# A nanobody against Lonsdalea FliT

The target was the flagellar biosynthesis protein FliT from Lonsdalea.

Target sequence: MEASKSVLACYQQILELSDRMLALAKKTKWAELIEVEQLYLEAVGLLPGLIEYNNKVSSVEQRRIKQCLDTILENETLITQLLESRMNELRGLIGQSVRQQSVNAAYHKFADGDSMLPGGGKE

Starting nanobody, numbered sequentially along the chain: QVQLQESGGGLVQAGGSLRLSCAASGSIVSFLMSGWYRQAPGKQRELVAVIFRRRTLYADSVKGRFTISRDNAKNTVYLQMDSLRPEDTAVYYCNAIEASNLGQEYWGQGTQVTVSS

Predicted complex (target, then binder):
């Protein structure tokens, strides 16, 4: 049964996808992580307008949404750390491999967002 | 009060390029997410590109042609639009969700992009 989608339900969906991404990163399943990332970002892209449409969010719902967001951001940090660790390990190997191609693709998607490049150390 | 202001729209021939900017005016706030949406006459507003933390997402119709980017120092989000087609004609809106207040989102007023044959 599909009820009216709420902002909280949308954040809960984003959290579920974020947890899946972390699990895939821990298992080094980088190609699958990229596929789940598409679903994750599609869910994030649905937030605009949904907030506008739903008018107001109760203080209880706001607290629950914040709990979801806090976990989502924690997952983002852990996924990034796992990717950076794997990239560093793989850079120690001369010559490129199929696994390196998958990690490179995932790394470039994460690195294209907010800066982890030179000057990004203030995070 | 924060307002988003788009700029960079206009008329361009097919195959050409435009770069849209979305700058916050008023108080400086930190944004969790920013994105570009577009609406052609008689159609629903659709997602074009989203930037969330370090991740980007593009609509299938613009992949490989459009690039979203962010300048945190200027609190500005850009949309580089290359290889423009008449189908890209629309009003382009930027959107942002405030990092410290999850119920607060902002929309720009829109900028017209017109791509002629």

All structures, and all judgments of whether a mutation strengthened, weakened or preserved binding, were computed rather than measured.

## CDR2 and CDR3 against the FliT helices

The first mutant had tyrosine in place of Arg55, a CDR2 residue that lay against the target's Glu37 and Leu41 and formed salt bridges with Glu37 and Glu76. Built from the starting nanobody, it was predicted to be the weaker binder, so the start remained the reference, the design to beat. Tyr55 could not be placed reliably, but losing a positive charge beside two carboxylates was the likely cost.

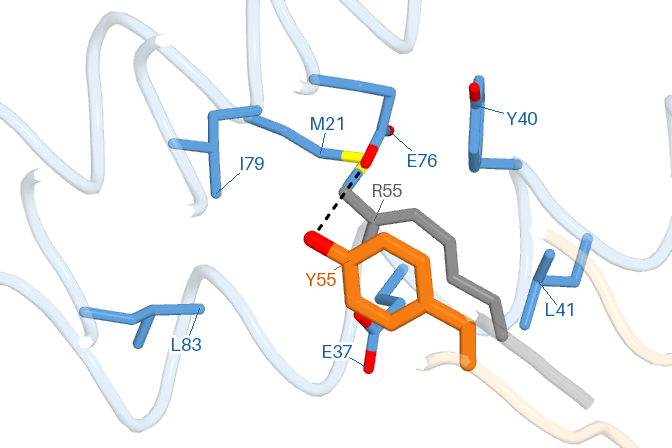
Tyrosine in place of Arg55, with the old side chain gray, the new one orange, and target residues including Glu37, Leu41 and Glu76 blue. Each close-up shows one of several predicted models, with close polar atoms joined by dashes; some don't hold up in repeat predictions, and the text doesn't count them.

Next came proline in place of Leu102, which rested on FliT's Ile65 and Leu69 from CDR3. This mutant's predicted binding far outperformed the start, and it became the reference. Pro102 kept both contacts, added the target's Tyr11 and Lys66, and made a backbone hydrogen bond to Tyr11. Proline restricts the backbone, and may have settled the loop in a shape suited to that bond.

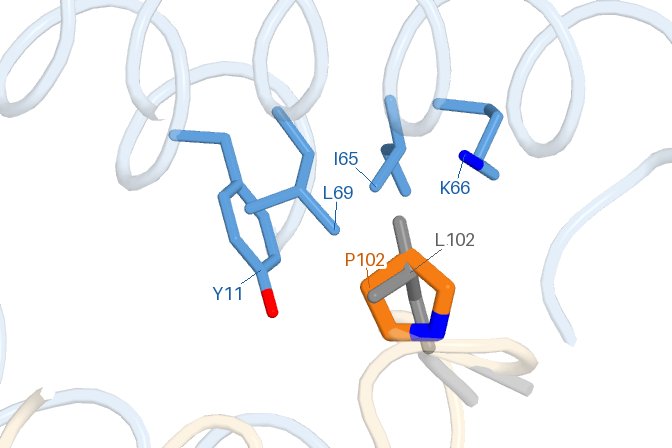
Proline in place of Leu102, with target residues Tyr11, Ile65, Lys66 and Leu69.

Alanine was tried in place of Phe52, whose ring covered the target's Tyr40, Leu41 and Val44. With it, the modelled binder appeared to fall far short of the reference. Ala52 only grazed Leu41 and the pose shifted, separating the binder's Arg53 from FliT's Leu73, and Pro102 from FliT's Tyr11. The ring probably helped seat the whole nanobody as well as burying a hydrophobic patch.

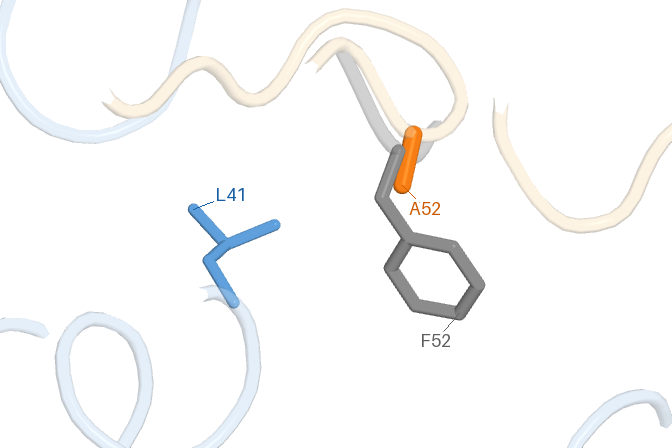
Alanine in place of Phe52 near target Leu41, with the old binder overlaid on the new pose.

A double mutant put leucine in place of Arg54 and glutamine in place of Leu57. In the reference, Arg54 had no lasting partner, while Leu57 lay across FliT's Leu41 and Glu42. The pair produced looser computed binding and was dropped. Leu54 found no steady partner either, Gln57 just brushed Leu41, and the framework's Leu47 lost the target's Gly45. A polar amide plausibly suited Leu41 less well, although neither mutation was tested alone.

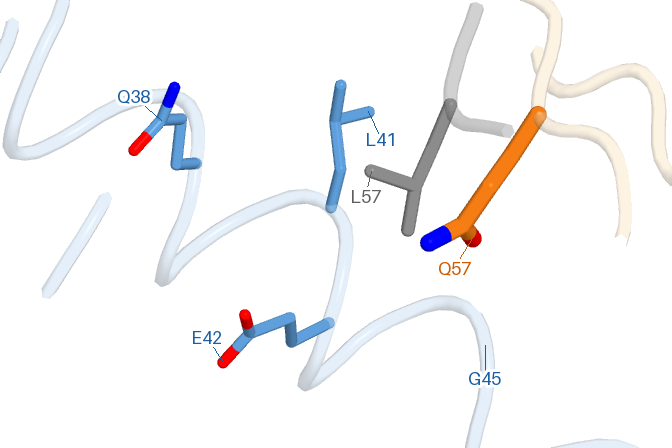
Glutamine in place of Leu57, with target residues Gln38, Leu41, Glu42 and Gly45.

Tyrosine in place of Phe52, on the hydrophobic patch, was combined with lysine in place of the unengaged Arg54. The mutant was predicted to be neither stronger nor weaker, and the reference stood. Tyr52 stayed against FliT's Tyr40 and Val44, trading the Leu41 contact for a hydrogen bond to Tyr40. Lys54 remained free, and the binder's Arg53 gained a salt bridge to the target's Glu76. Keeping an aromatic ring seemed to be enough here.

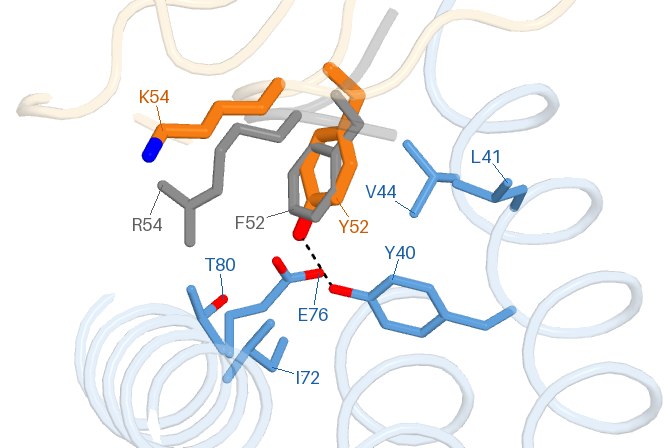
Tyrosine in place of Phe52 and lysine in place of Arg54, with target residues including Tyr40, Val44 and Glu76.

## The CDR3 tip near FliT's Tyr11 and Ile65

Tryptophan went in place of Pro102, which touched the target's Tyr11, Ile65, Lys66 and Leu69. The mutant's predicted binding underperformed the reference, so proline stayed. Trp102 lay on FliT's Gln62, Ile65 and Lys66, without Leu69 or the Tyr11 hydrogen bond, though the binder's Ile97 picked up the target's Pro48. The indole was probably too bulky to sit where proline had.

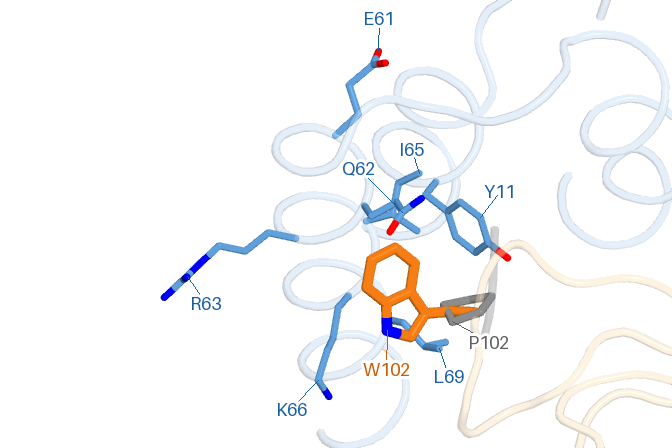
Tryptophan in place of Pro102, with target residues including Tyr11, Gln62, Ile65 and Lys66.

Phenylalanine in place of Pro102 put the same contacts at stake. With this ring, the modelled binder appeared weaker than the reference and was set aside. The pose moved, and Phe102 reached only FliT's Gln62, while Ile97 again gained the target's Pro48. Both aromatics had lost Tyr11 and Leu69 on the target, suggesting a site that could not accommodate a large ring.

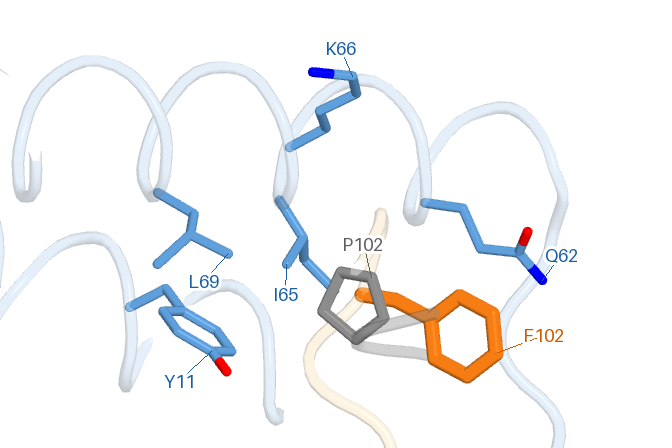
Phenylalanine in place of Pro102, with target residues including Tyr11, Gln62 and Leu69.

The next mutant had leucine in place of Ala99 and serine in place of Gly103. Ala99 had skimmed FliT's Lys66 and Leu69, and Gly103 its Ile51 and Val57. Together the mutations produced tighter predicted binding, and both entered the reference. Leu99 lightly touched the target's Leu69 and Leu73, while Ser103 added glancing contacts with its Gln62 and Ile65. Ile97 gained FliT's Pro48, and the framework's Trp107 lost a hydrogen bond to FliT's Glu52. Small gains in fit may have added up, but no single contact explained the result.

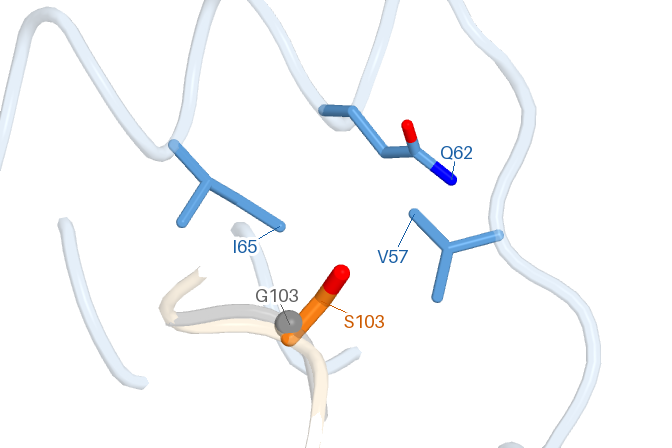
Serine in place of Gly103, with target residues Val57, Gln62 and Ile65.

## CDR2 and CDR1 along FliT's Glu37 to Pro48

Asparagine in place of Phe52 came with phenylalanine in place of Arg55, changing both the ring on the hydrophobic patch and the charge between FliT's Glu37 and Glu76. This mutant was predicted to be by far the weaker binder and was discarded. Asn52 hydrogen-bonded to the target's Glu37 and touched its Leu41, while Phe55 met its Ile34 and Glu37. The binder's Leu99 took over from Arg53 against FliT's Leu73. The new contacts presumably could not repay the loss of two salt bridges and the cover over Tyr40 and Val44 on the target.

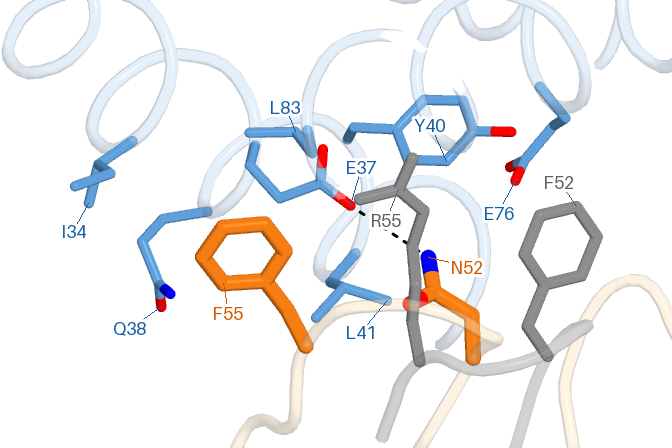
Phenylalanine in place of Arg55 and asparagine in place of Phe52, with target residues including Ile34, Glu37, Leu41 and Glu76.

Serine in place of Met33 was paired with aspartate in place of Ser100. Met33, in CDR1, had leaned on the target's Val44 and Pro48, and Ser100 had just reached its Lys66. With both mutations, the modelled nanobody appeared to outbind the reference, and replaced it. Yet Ser33 only brushed Val44, as Asp100 did Lys66. Elsewhere, Leu32, Arg55 and Leu57 gained FliT's Tyr11, Tyr40 and Gln38 respectively, while the binder's Leu47 and Glu105 lost packing against the target's Gly45 and Glu52. A smaller side chain may have let the interface resettle, or the aspartate may have been drawn to the lysine.

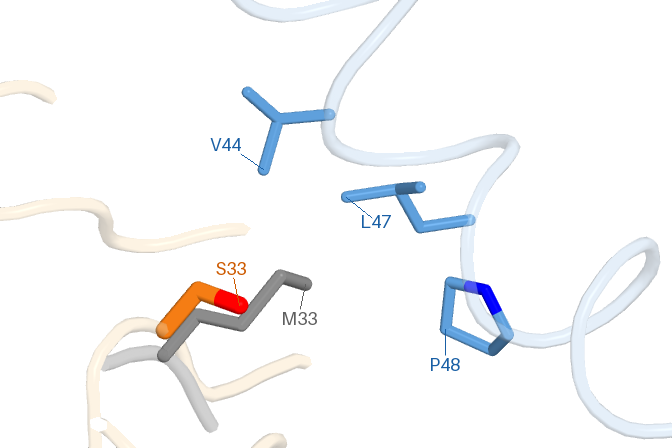
Serine in place of Met33, with target residues Val44, Leu47 and Pro48.

## The CDR3 flank near FliT's Ile51 and Val57

Arginine was put in place of Ser103, by now resting on FliT's Val57, and leucine in place of Glu105, which touched the target's Pro48 and Ile51 and hydrogen-bonded to its Glu52 backbone. The two produced roughly equivalent computed binding and were not kept. Arg103 spread over FliT's Val7, Val57, Gln62 and Ile65 and bonded to its Asn54 backbone, while Leu105 exchanged the Glu52 bond for packing. Trp107 gained Glu52 and Arg55 the target's Met21, but Ile97 lost Pro48. The cost of ordering a long, charged side chain may have offset the added contacts.

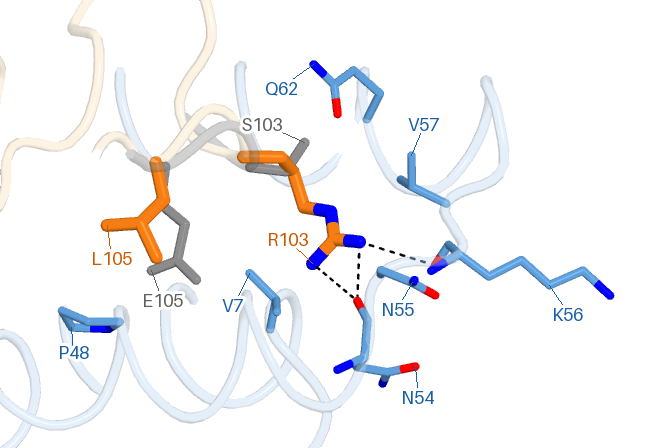
Arginine in place of Ser103 and leucine in place of Glu105, with target residues including Val7, Pro48, Asn54 and Val57.

Arginine in place of Gln104 changed a residue with no consistent hold on FliT. The mutant was predicted to bind about as well as the reference, which was retained. Arg104 did not engage either, so the added charge probably stayed in solvent.

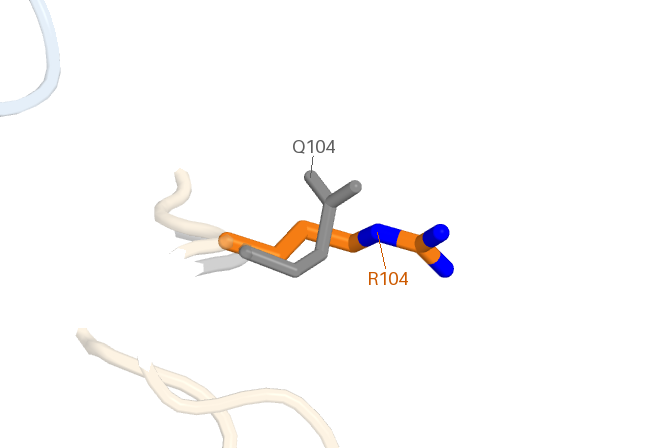
Arginine in place of Gln104, with no target residue near enough to be drawn.

## Contacts across the three CDRs

Valine in place of Leu32 was combined with tryptophan in place of Val50. Leu32 had sat against the target's Tyr11 and Leu69, and Val50 at the edge of its Leu41 and Val44. The mutant's predicted binding fell below that of the reference, and it was dropped. Val32 met FliT's Leu69 and Leu73, and Trp50 its Pro48. Leu99 and Asp100 gained polar bonds to the target's Lys66, and Phe52 reached Leu69, but Phe52, Arg55 and Leu57 lost packing on FliT's Tyr40, Glu37 and Gln38 respectively. The redistributed bulk seemed to have unseated CDR2.

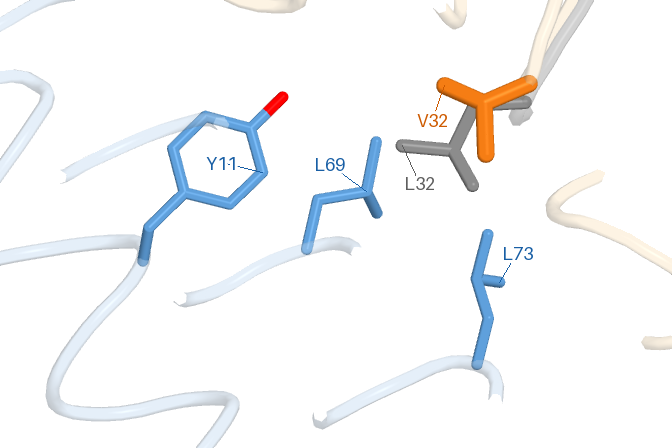
Valine in place of Leu32, with target residues Tyr11, Leu69 and Leu73.

Leucine in place of Pro102, then on FliT's Tyr11, Ile65 and Leu69, came with glycine in place of Glu105, on its Pro48, Ile51 and Glu52. With these, the modelled binder appeared to match the reference, which stayed. Gly105 barely reached Ile51, but Leu102 held proline's contacts, added the target's Lys66 and made the Tyr11 backbone bond it had lacked at the start. In this altered background, the loop apparently could find that position without proline.

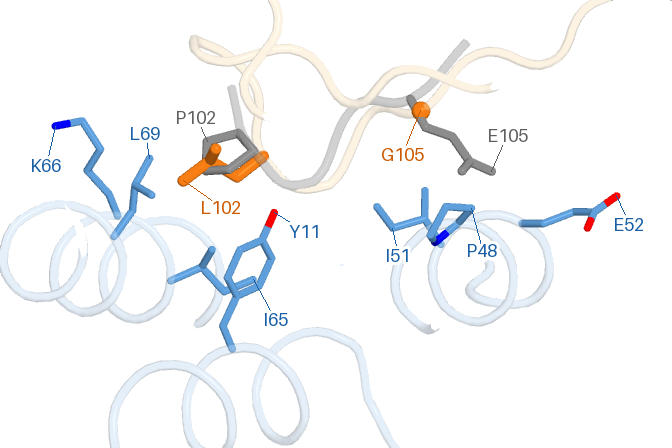
Leucine in place of Pro102 and glycine in place of Glu105, with target residues including Tyr11, Ile51, Glu52 and Leu69.

Asparagine went in place of Asp100, which grazed the target's Lys66, and arginine in place of Ser103, which lay on its Val57. The combination produced looser predicted binding and was not carried forward. Asn100 had no stable contact, while Arg103 touched FliT's Val57, Gln62 and Ile65. Removing a negative charge and adding a positive one near Lys66 may have been unfavorable, though Arg103 had been tolerated in different company.

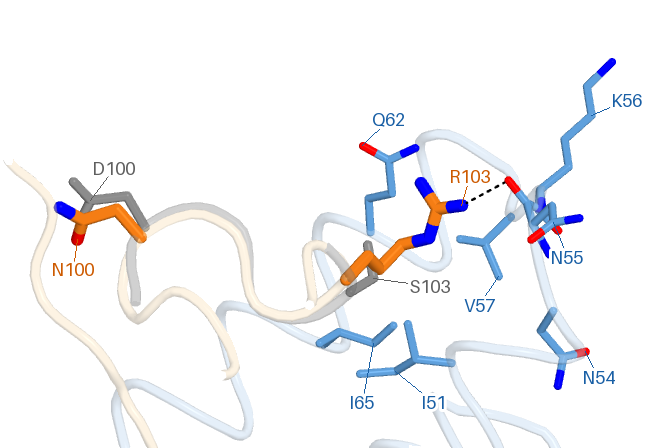
Arginine in place of Ser103 and asparagine in place of Asp100, with target residues including Val57, Gln62 and Ile65.

Another mutant had valine in place of Ile97, which spanned the target's Leu47, Pro48 and Ile51, and methionine in place of Pro102 at the Tyr11 site. It was predicted to be much the weaker binder, leaving the reference unchanged. Met102 preserved proline's contacts and hydrogen bond, and Glu105 gained packing on FliT's Glu52, but Val97 retained only Ile51. That suggested lost hydrophobic packing at position 97, although a more flexible residue at 102 could have contributed.

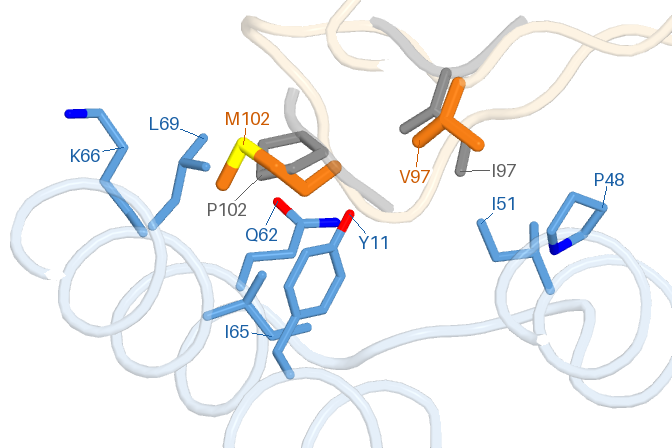
Methionine in place of Pro102 and valine in place of Ile97, with target residues including Tyr11, Pro48, Ile51 and Leu69.

Proline was tried in place of Arg55, which lay along FliT's Glu37, Tyr40 and Leu41 and still bridged its Glu37 and Glu76. The mutant's predicted binding fell far below that of the reference, and arginine stayed. Pro55 had no dependable modelled position, but it could not have formed the salt bridges and may also have distorted CDR2.

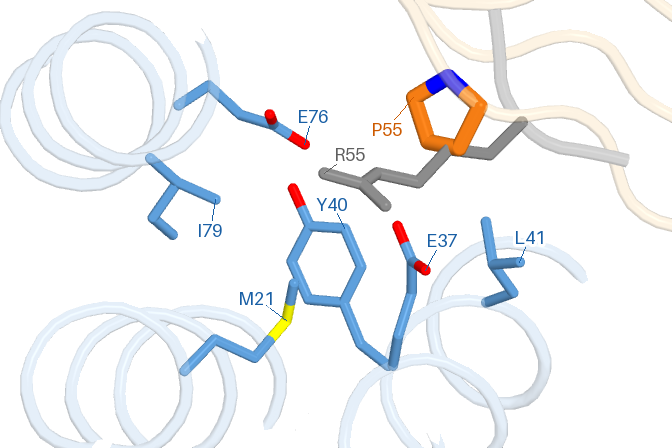
Proline in place of Arg55, with target residues including Glu37, Tyr40, Leu41 and Glu76.

## The whole interface

The best design carried Ser33, Leu99, Asp100, Pro102 and Ser103. It was predicted to bind far better than the start, with a confidently modelled interface.

Final sequence: QVQLQESGGGLVQAGGSLRLSCAASGSIVSFLSSGWYRQAPGKQRELVAVIFRRRTLYADSVKGRFTISRDNAKNTVYLQMDSLRPEDTAVYYCNAIELDNPSQEYWGQGTQVTVSS

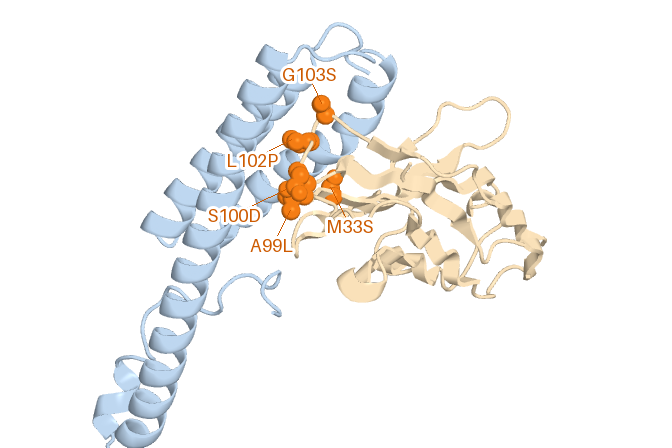
The final complex, with FliT pale blue, the nanobody pale orange, and side chains that differ from the start as orange spheres.

In CDR2, the predictions favored an aromatic ring at 52 over FliT's Tyr40, Leu41 and Val44, arginine at 55 between its Glu37 and Glu76, and probably leucine at 57. In CDR3, they favored a residue at 102 that fitted against the target's Ile65 and Leu69 while bonding through its backbone to Tyr11, with proline the best-supported choice. Paired mutations also pointed to isoleucine at 97 against FliT's Leu47, Pro48 and Ile51, to Leu99 with Ser103, and to Ser33 with Asp100. Positions 104 and 105 seemed more forgiving.

The predictions disfavored losing the charge at 55 or the ring at 52, placing large aromatics at 102, and combining valine at 32 with tryptophan at 50. They rewarded keeping both loops seated more consistently than they rewarded extra contacts at the edge.